# Changing an antibody against a DUF4367 protein

The target is a DUF4367 domain-containing protein from Bacillota.

Target sequence: MGTYVEKPSLKVDWEQYADHATNDSMVKRGINQEMVDSYVANGKALSQGNGKYAFVSRDGVAVVTSNGKLVTTWSSANFDANMLEIVDKLFGKGK

Starting antibody Fv, its heavy (HC) and light (LC) chains each numbered sequentially: VH: EVQLVESGGGLVKPGGSLRLSCAASGYTEVFYAPHWVRQAPGKGLEWIGYIGHFSGRKHYNEKFKTRFTISVDKAKNSAYLQMNSLRAEDTAVYYCTRDILPLPQHIYWGQGTLVTVSS VL: DIQMTQSPSSLSASVGDRVTITCRASEDIKGFLAWYQQKPGKVPKLLIYDTIPAETGVPSRFSGTGSGTDYTLTISSLQPEDVATYFCQQYYKHHTTFGQGTKLEIK

All structures and binding outcomes here are computed, not measured.

## Trial 1: HC Phe54→Ile + LC Pro53→Glu

Problem: HC Phe54 in CDR-H2 rests on the target's helical Glu85 and Lys89, its backbone hydrogen-bonding to Glu85. LC Pro53 in CDR-L2 grazes target Val71. How do Ile and Glu compare?

Solution: The pair ranks higher than the start and becomes the working design. HC Ile54 packs against target Glu85 and Ile86, without the hydrogen bond. LC Glu53 meets target Val71 and forms a salt bridge with Lys69. Either change could be responsible.

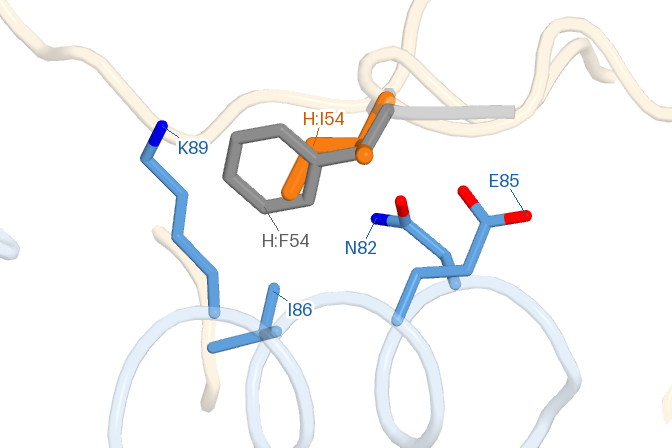
HC Phe54→Ile beside target Glu85, Ile86 and Lys89, with the old side chain gray, the new one orange and the target blue. Throughout, dashed lines are the polar contacts of just the one model drawn; the description keeps to bonds found in a majority of the models.

## Trial 2: HC Arg57→Thr

Problem: HC Arg57 in CDR-H2 has no steady target contact. What happens with Thr?

Solution: Predicted affinity decreases, so HC Arg57 stays. Thr only brushes target Glu85. HC Phe31 gains target Leu90 while HC Leu103 loses target Val63, leaving no clear explanation.

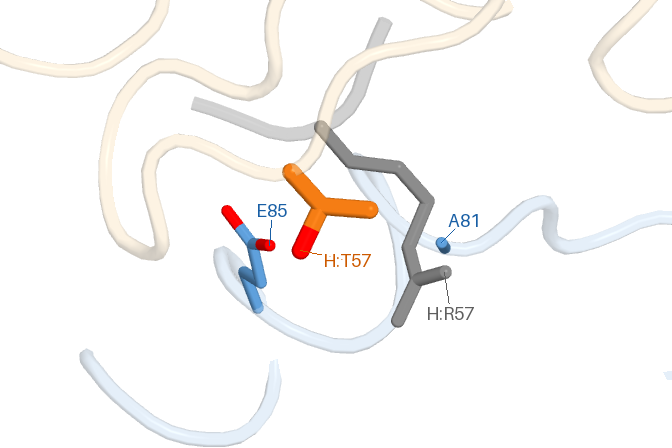
HC Arg57→Thr near target Ala81 and Glu85.

## Trial 3: HC Phe31→Met + LC Phe32→Met

Problem: HC Phe31 in CDR-H1 contacts target Leu46, Ile86 and Lys89. LC Phe32 in CDR-L1 contacts target Arg29, Trp74 and Asn78. How does Met fare at both?

Solution: The variant ranks far lower and is dropped. No reliable pose emerges. Flexible Met may poorly replace a flat ring at either site or both.

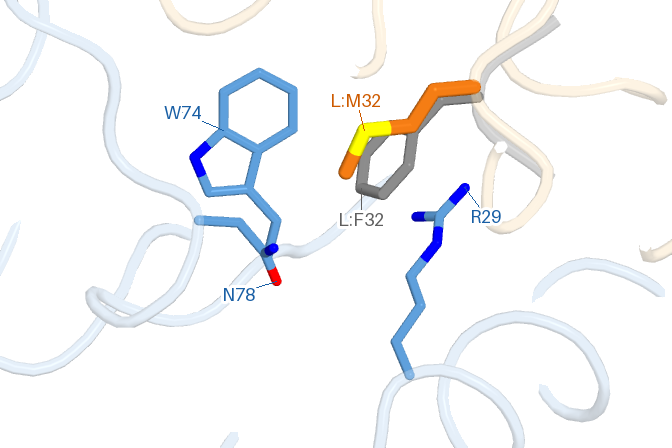
LC Phe32→Met with target Arg29, Trp74 and Asn78.

## Trial 4: HC Leu103→Gln

Problem: HC Leu103 in CDR-H3 lies against target Val63 and Trp74. What does Gln do here?

Solution: Gln is predicted to destabilize the complex greatly and is discarded. The pose is uncertain, but a polar amide probably suits this hydrophobic patch poorly.

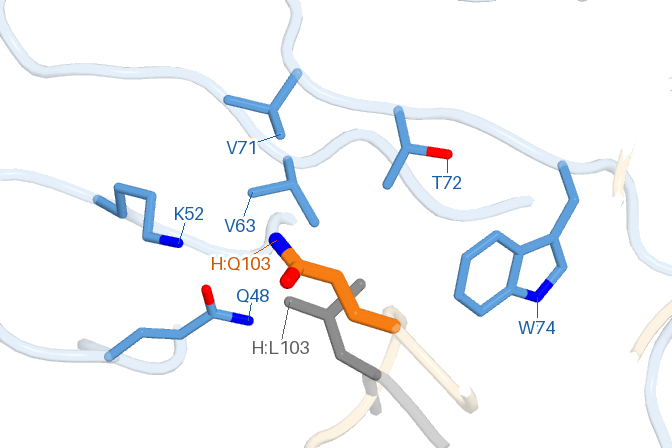
HC Leu103→Gln near target Val63 and Trp74.

## Trial 5: HC Val30→Glu

Problem: HC Val30 in CDR-H1 makes no consistent target contact. What follows from Glu?

Solution: Predicted affinity increases, and Glu joins the working design. It hydrogen-bonds to the backbone of target Tyr4, while HC Phe31 gains a backbone hydrogen bond with target Gly2. Securing the target's N-terminal loop plausibly outweighs a lost bond between HC Ser55 and target Glu85.

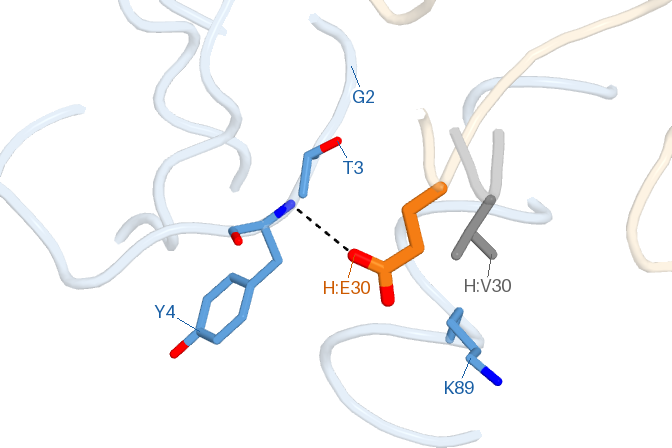
HC Val30→Glu beside target Gly2, Thr3 and Tyr4.

## Trial 6: LC Phe32→Asp

Problem: LC Phe32 sits against target Arg29, Trp74 and Asn78. How does an acidic side chain compare?

Solution: Asp is computed to be strongly unfavorable, so Phe stays. The complex cannot be placed with confidence. Any attraction to target Arg29 probably fails to replace the ring's broad packing surface.

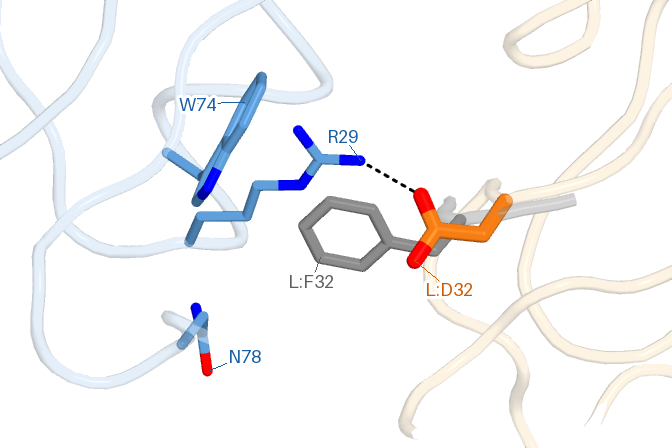
LC Phe32→Asp with target Arg29, Trp74 and Asn78.

## Trial 7: HC Leu101→Asp

Problem: HC Leu101 in CDR-H3 touches the target helix at Asn82 and Ile86. What is the effect of Asp?

Solution: The design ranks lower and is set aside. Asp leaves the helix and merely grazes target Met1 and Gln48, while HC Tyr50 loses target Asn82. A short, charged group likely cannot reproduce Leu's nonpolar contact.

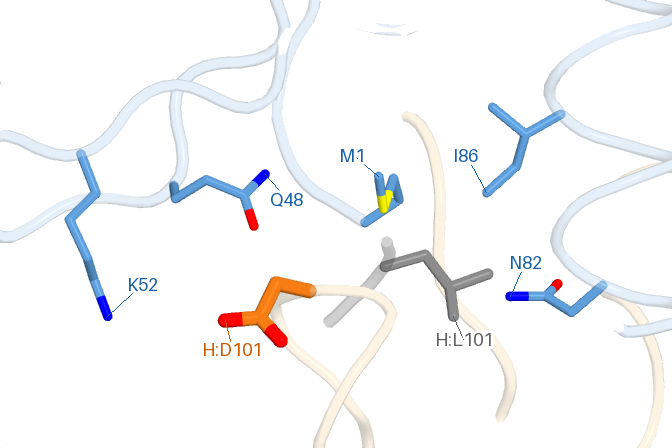
HC Leu101→Asp among target Met1, Gln48, Asn82 and Ile86.

## Trial 8: HC Ser55→Lys + HC Arg57→Tyr

Problem: In CDR-H2, HC Ser55 touches and hydrogen-bonds to target Glu85, which HC Arg57 barely reaches. How do Lys and Tyr fare?

Solution: Together they are predicted to stabilize the complex, and both are kept. HC Lys55 packs against target Glu85 and hydrogen-bonds to it through the binder's backbone. HC Tyr57 covers target Ala81 and Glu85, and LC Asp28 gains a salt bridge with target Lys28. Fuller coverage of the helix may help, though the two contributions are not separated.

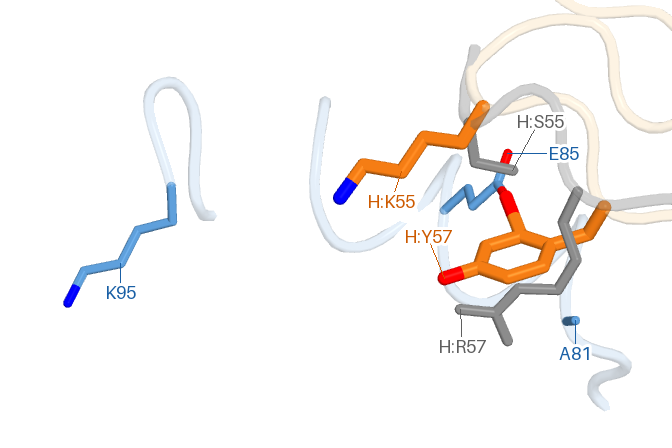
HC Ser55→Lys + HC Arg57→Tyr near target Ala81 and Glu85.

## Trial 9: HC Tyr57→Thr

Problem: HC Tyr57 lies on target Ala81 and Glu85. What does Thr do, with HC Lys55 in place?

Solution: Predicted affinity decreases sharply, so Tyr remains. Thr hydrogen-bonds to target Glu85, but the pose shifts and light-chain contacts with target Lys28 and Asn50 disappear. The ring's packing appears to matter more than that bond.

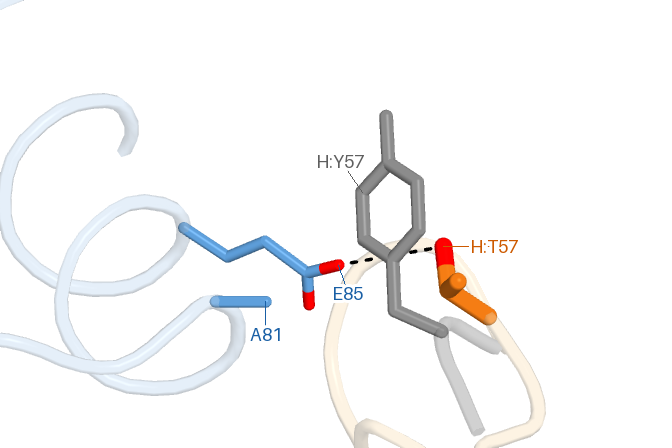
HC Tyr57→Thr beside target Ala81 and Glu85.

## Trial 10: HC Tyr57→Met + LC Gly31→Glu

Problem: HC Tyr57 covers target Ala81 and Glu85, while LC Gly31 in CDR-L1 skims another target helix at Ser25 and Arg29. How does this pair of changes rank?

Solution: It ranks far lower, and neither change is kept. LC Glu31 gains hydrogen bonds to target Ser25 and Arg29 and a salt bridge with Lys28. However, HC Met57 scarcely touches target Glu85, HC Leu103 loses target Trp74, and salt bridges from LC Asp28 and LC Glu53 vanish. Losing the ring is a plausible cause, but Glu may contribute.

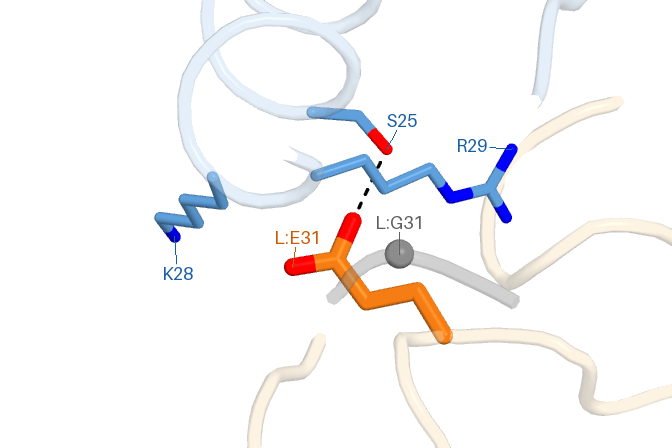
LC Gly31→Glu with target Ser25, Lys28 and Arg29.

## Trial 11: HC Pro102→Met + HC Leu103→Ile

Problem: In CDR-H3, HC Pro102 contacts target Met1, Trp74 and Met83, and HC Leu103 contacts Trp74. What happens with other nonpolar residues?

Solution: The combination is computed to be unfavorable and is dropped. Both still touch target Trp74, but HC Met102 trades target Met1 and Met83 for Asn78 and Asp80. Losing Pro's rigidity or Leu's shape could be the cause.

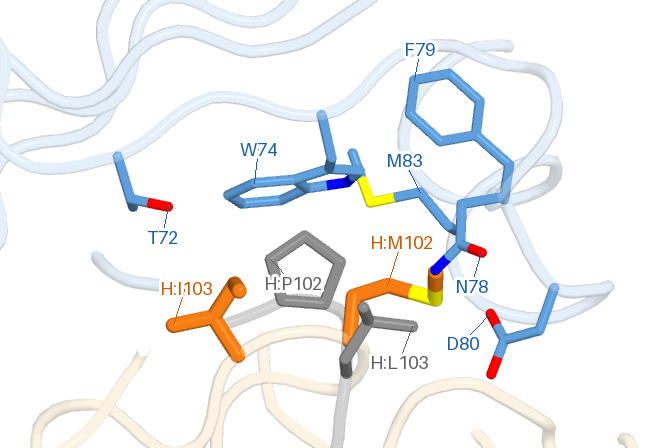
HC Pro102→Met + HC Leu103→Ile near target Trp74, Asn78 and Asp80, with the old binder laid onto the new pose.

## Trial 12: HC Tyr57→Asp + HC Leu103→Val

Problem: HC Tyr57 rests on target Ala81 and Glu85, and HC Leu103 on target Trp74. How do Asp and Val compare?

Solution: Predicted affinity decreases greatly, and the working design stands. With no dependable pose, the reasons are tentative: Asp may repel target Glu85, and Val may be too short to cover Trp74.

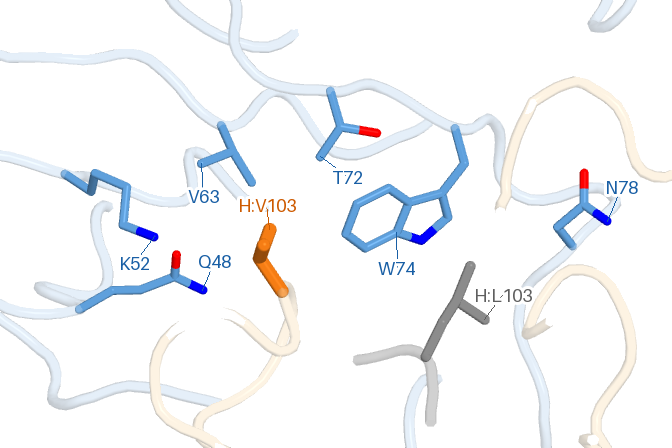
HC Leu103→Val near target Val63 and Trp74, overlaid on the earlier design's pose.

## Trial 13: HC Glu30→Gly

Problem: HC Glu30 packs against target Thr3 and hydrogen-bonds with Thr3 and Tyr4. What does removing its side chain do?

Solution: Gly ranks lower, so Glu is retained. Only glancing contacts with target Met1, Gly2 and Thr3 remain. Like Val, Gly lacks a side-chain acceptor for the target's backbone, which likely explains the preference.

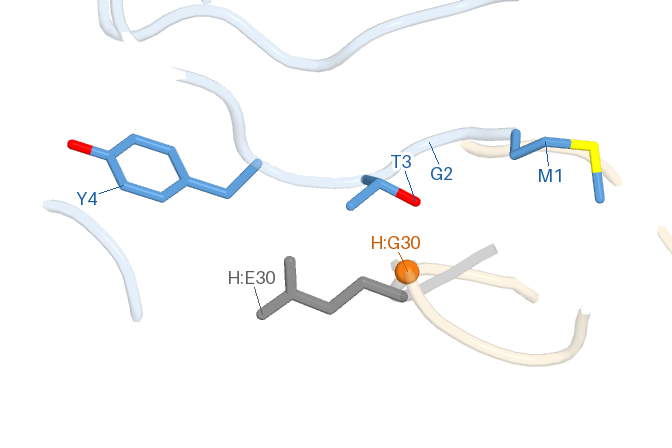
HC Glu30→Gly beside target Met1, Gly2, Thr3 and Tyr4.

## Trial 14: LC Gly31→Asn

Problem: LC Gly31 lightly touches target Ser25 and Arg29. What is the effect of Asn?

Solution: Asn is computed to be favorable and enters the working design. It hydrogen-bonds to target Asp24 and Ser25, and through its backbone to Arg29. LC Ser67 also bonds to target Asp24, though LC Asp28 loses its salt bridge. An amide, both donor and acceptor, seems suited to this polar helix.

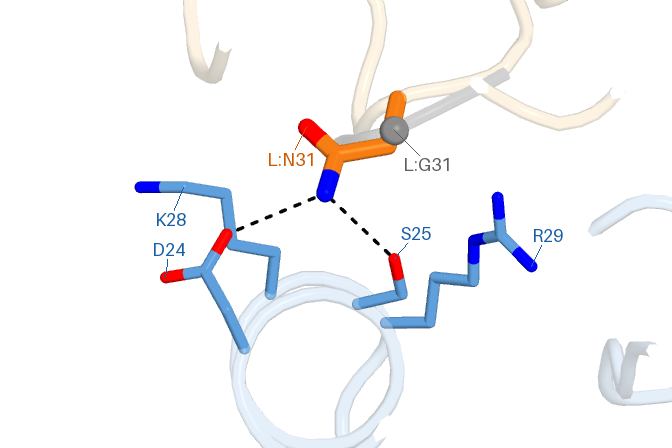
LC Gly31→Asn with target Asp24, Ser25 and Arg29.

## Trial 15: HC Ala33→Gly

Problem: HC Ala33 in CDR-H1 just reaches target Asn82. How does Gly fare?

Solution: The change is predicted to destabilize the complex and is not kept. The faint contact persists, but HC Glu30 exchanges target Thr3 and Tyr4 for a salt bridge with Lys89. Ala may help hold the binder's loop in shape.

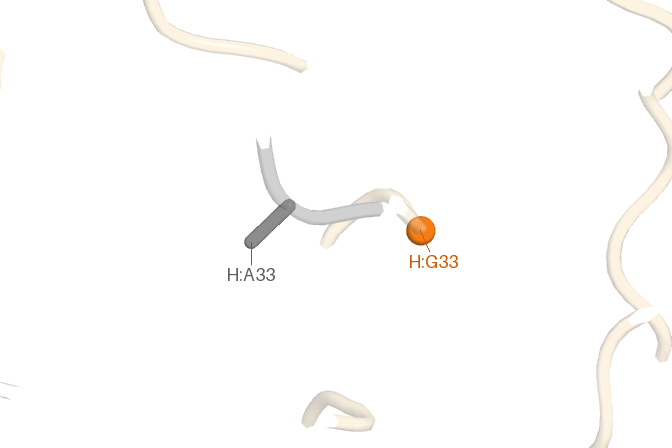
HC Ala33→Gly, with the old binder laid onto the new pose.

## Trial 16: LC Asp50→Gln

Problem: LC Asp50 in CDR-L2 forms a salt bridge with target Arg29 and a hydrogen bond with Thr72. What happens with Gln?

Solution: Predicted affinity decreases, so Asp stays. Gln keeps the bond to target Thr72 but loses the salt bridge, and several heavy-chain contacts rearrange. The negative charge probably matters.

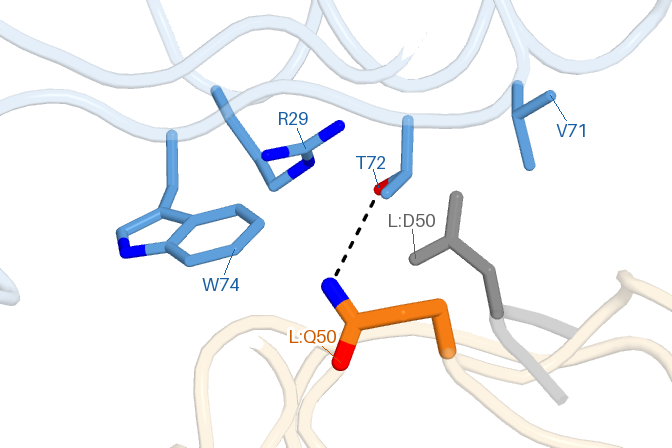
LC Asp50→Gln near target Arg29 and Thr72.

## The resulting design

The best design comes from Trial 14 and carries HC Val30→Glu + HC Phe54→Ile + HC Ser55→Lys + HC Arg57→Tyr + LC Gly31→Asn + LC Pro53→Glu. It ranks far higher than the start, with a confidently predicted interface.

Its sequence: VH: EVQLVESGGGLVKPGGSLRLSCAASGYTEEFYAPHWVRQAPGKGLEWIGYIGHIKGYKHYNEKFKTRFTISVDKAKNSAYLQMNSLRAEDTAVYYCTRDILPLPQHIYWGQGTLVTVSS VL: DIQMTQSPSSLSASVGDRVTITCRASEDIKNFLAWYQQKPGKVPKLLIYDTIEAETGVPSRFSGTGSGTDYTLTISSLQPEDVATYFCQQYYKHHTTFGQGTKLEIK

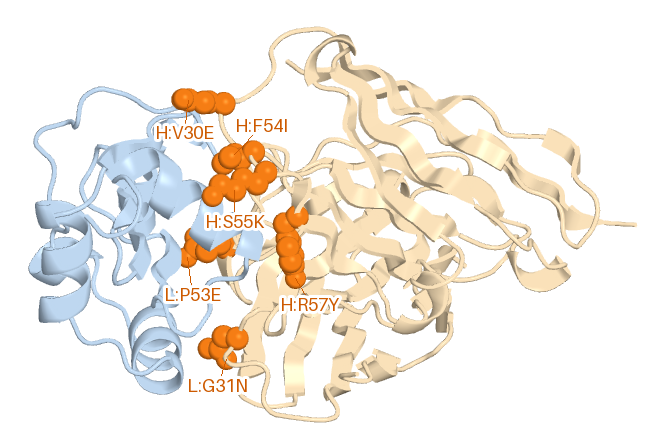
The whole final complex, target pale blue and binder pale orange, with side chains that differ from the start as orange spheres.

## What this target wants from a binder

The predictions favor shaped, hydrophobic packing in two areas. Around target Trp74, they prefer LC Phe32 and HC Leu103. Along the target helix from Ala81 to Leu90, they prefer aromatic HC Tyr57 and nonpolar HC Leu101. HC Phe31, Ile54 and Lys55 also line this helix, though none is tested alone.

Polar partners are favored elsewhere: HC Glu30 for the target's N-terminal backbone, LC Asn31 for target Asp24 and Ser25, and acidic LC Asp50 for target Arg29. LC Glu53, introduced alongside another change, pairs with target Lys69.

The predictions argue against small or polar replacements at the main packing sites, Gly at HC positions 30 and 33, and a neutral amide at LC position 50. In these models, a new hydrogen bond or salt bridge does not make up for lost aromatic packing.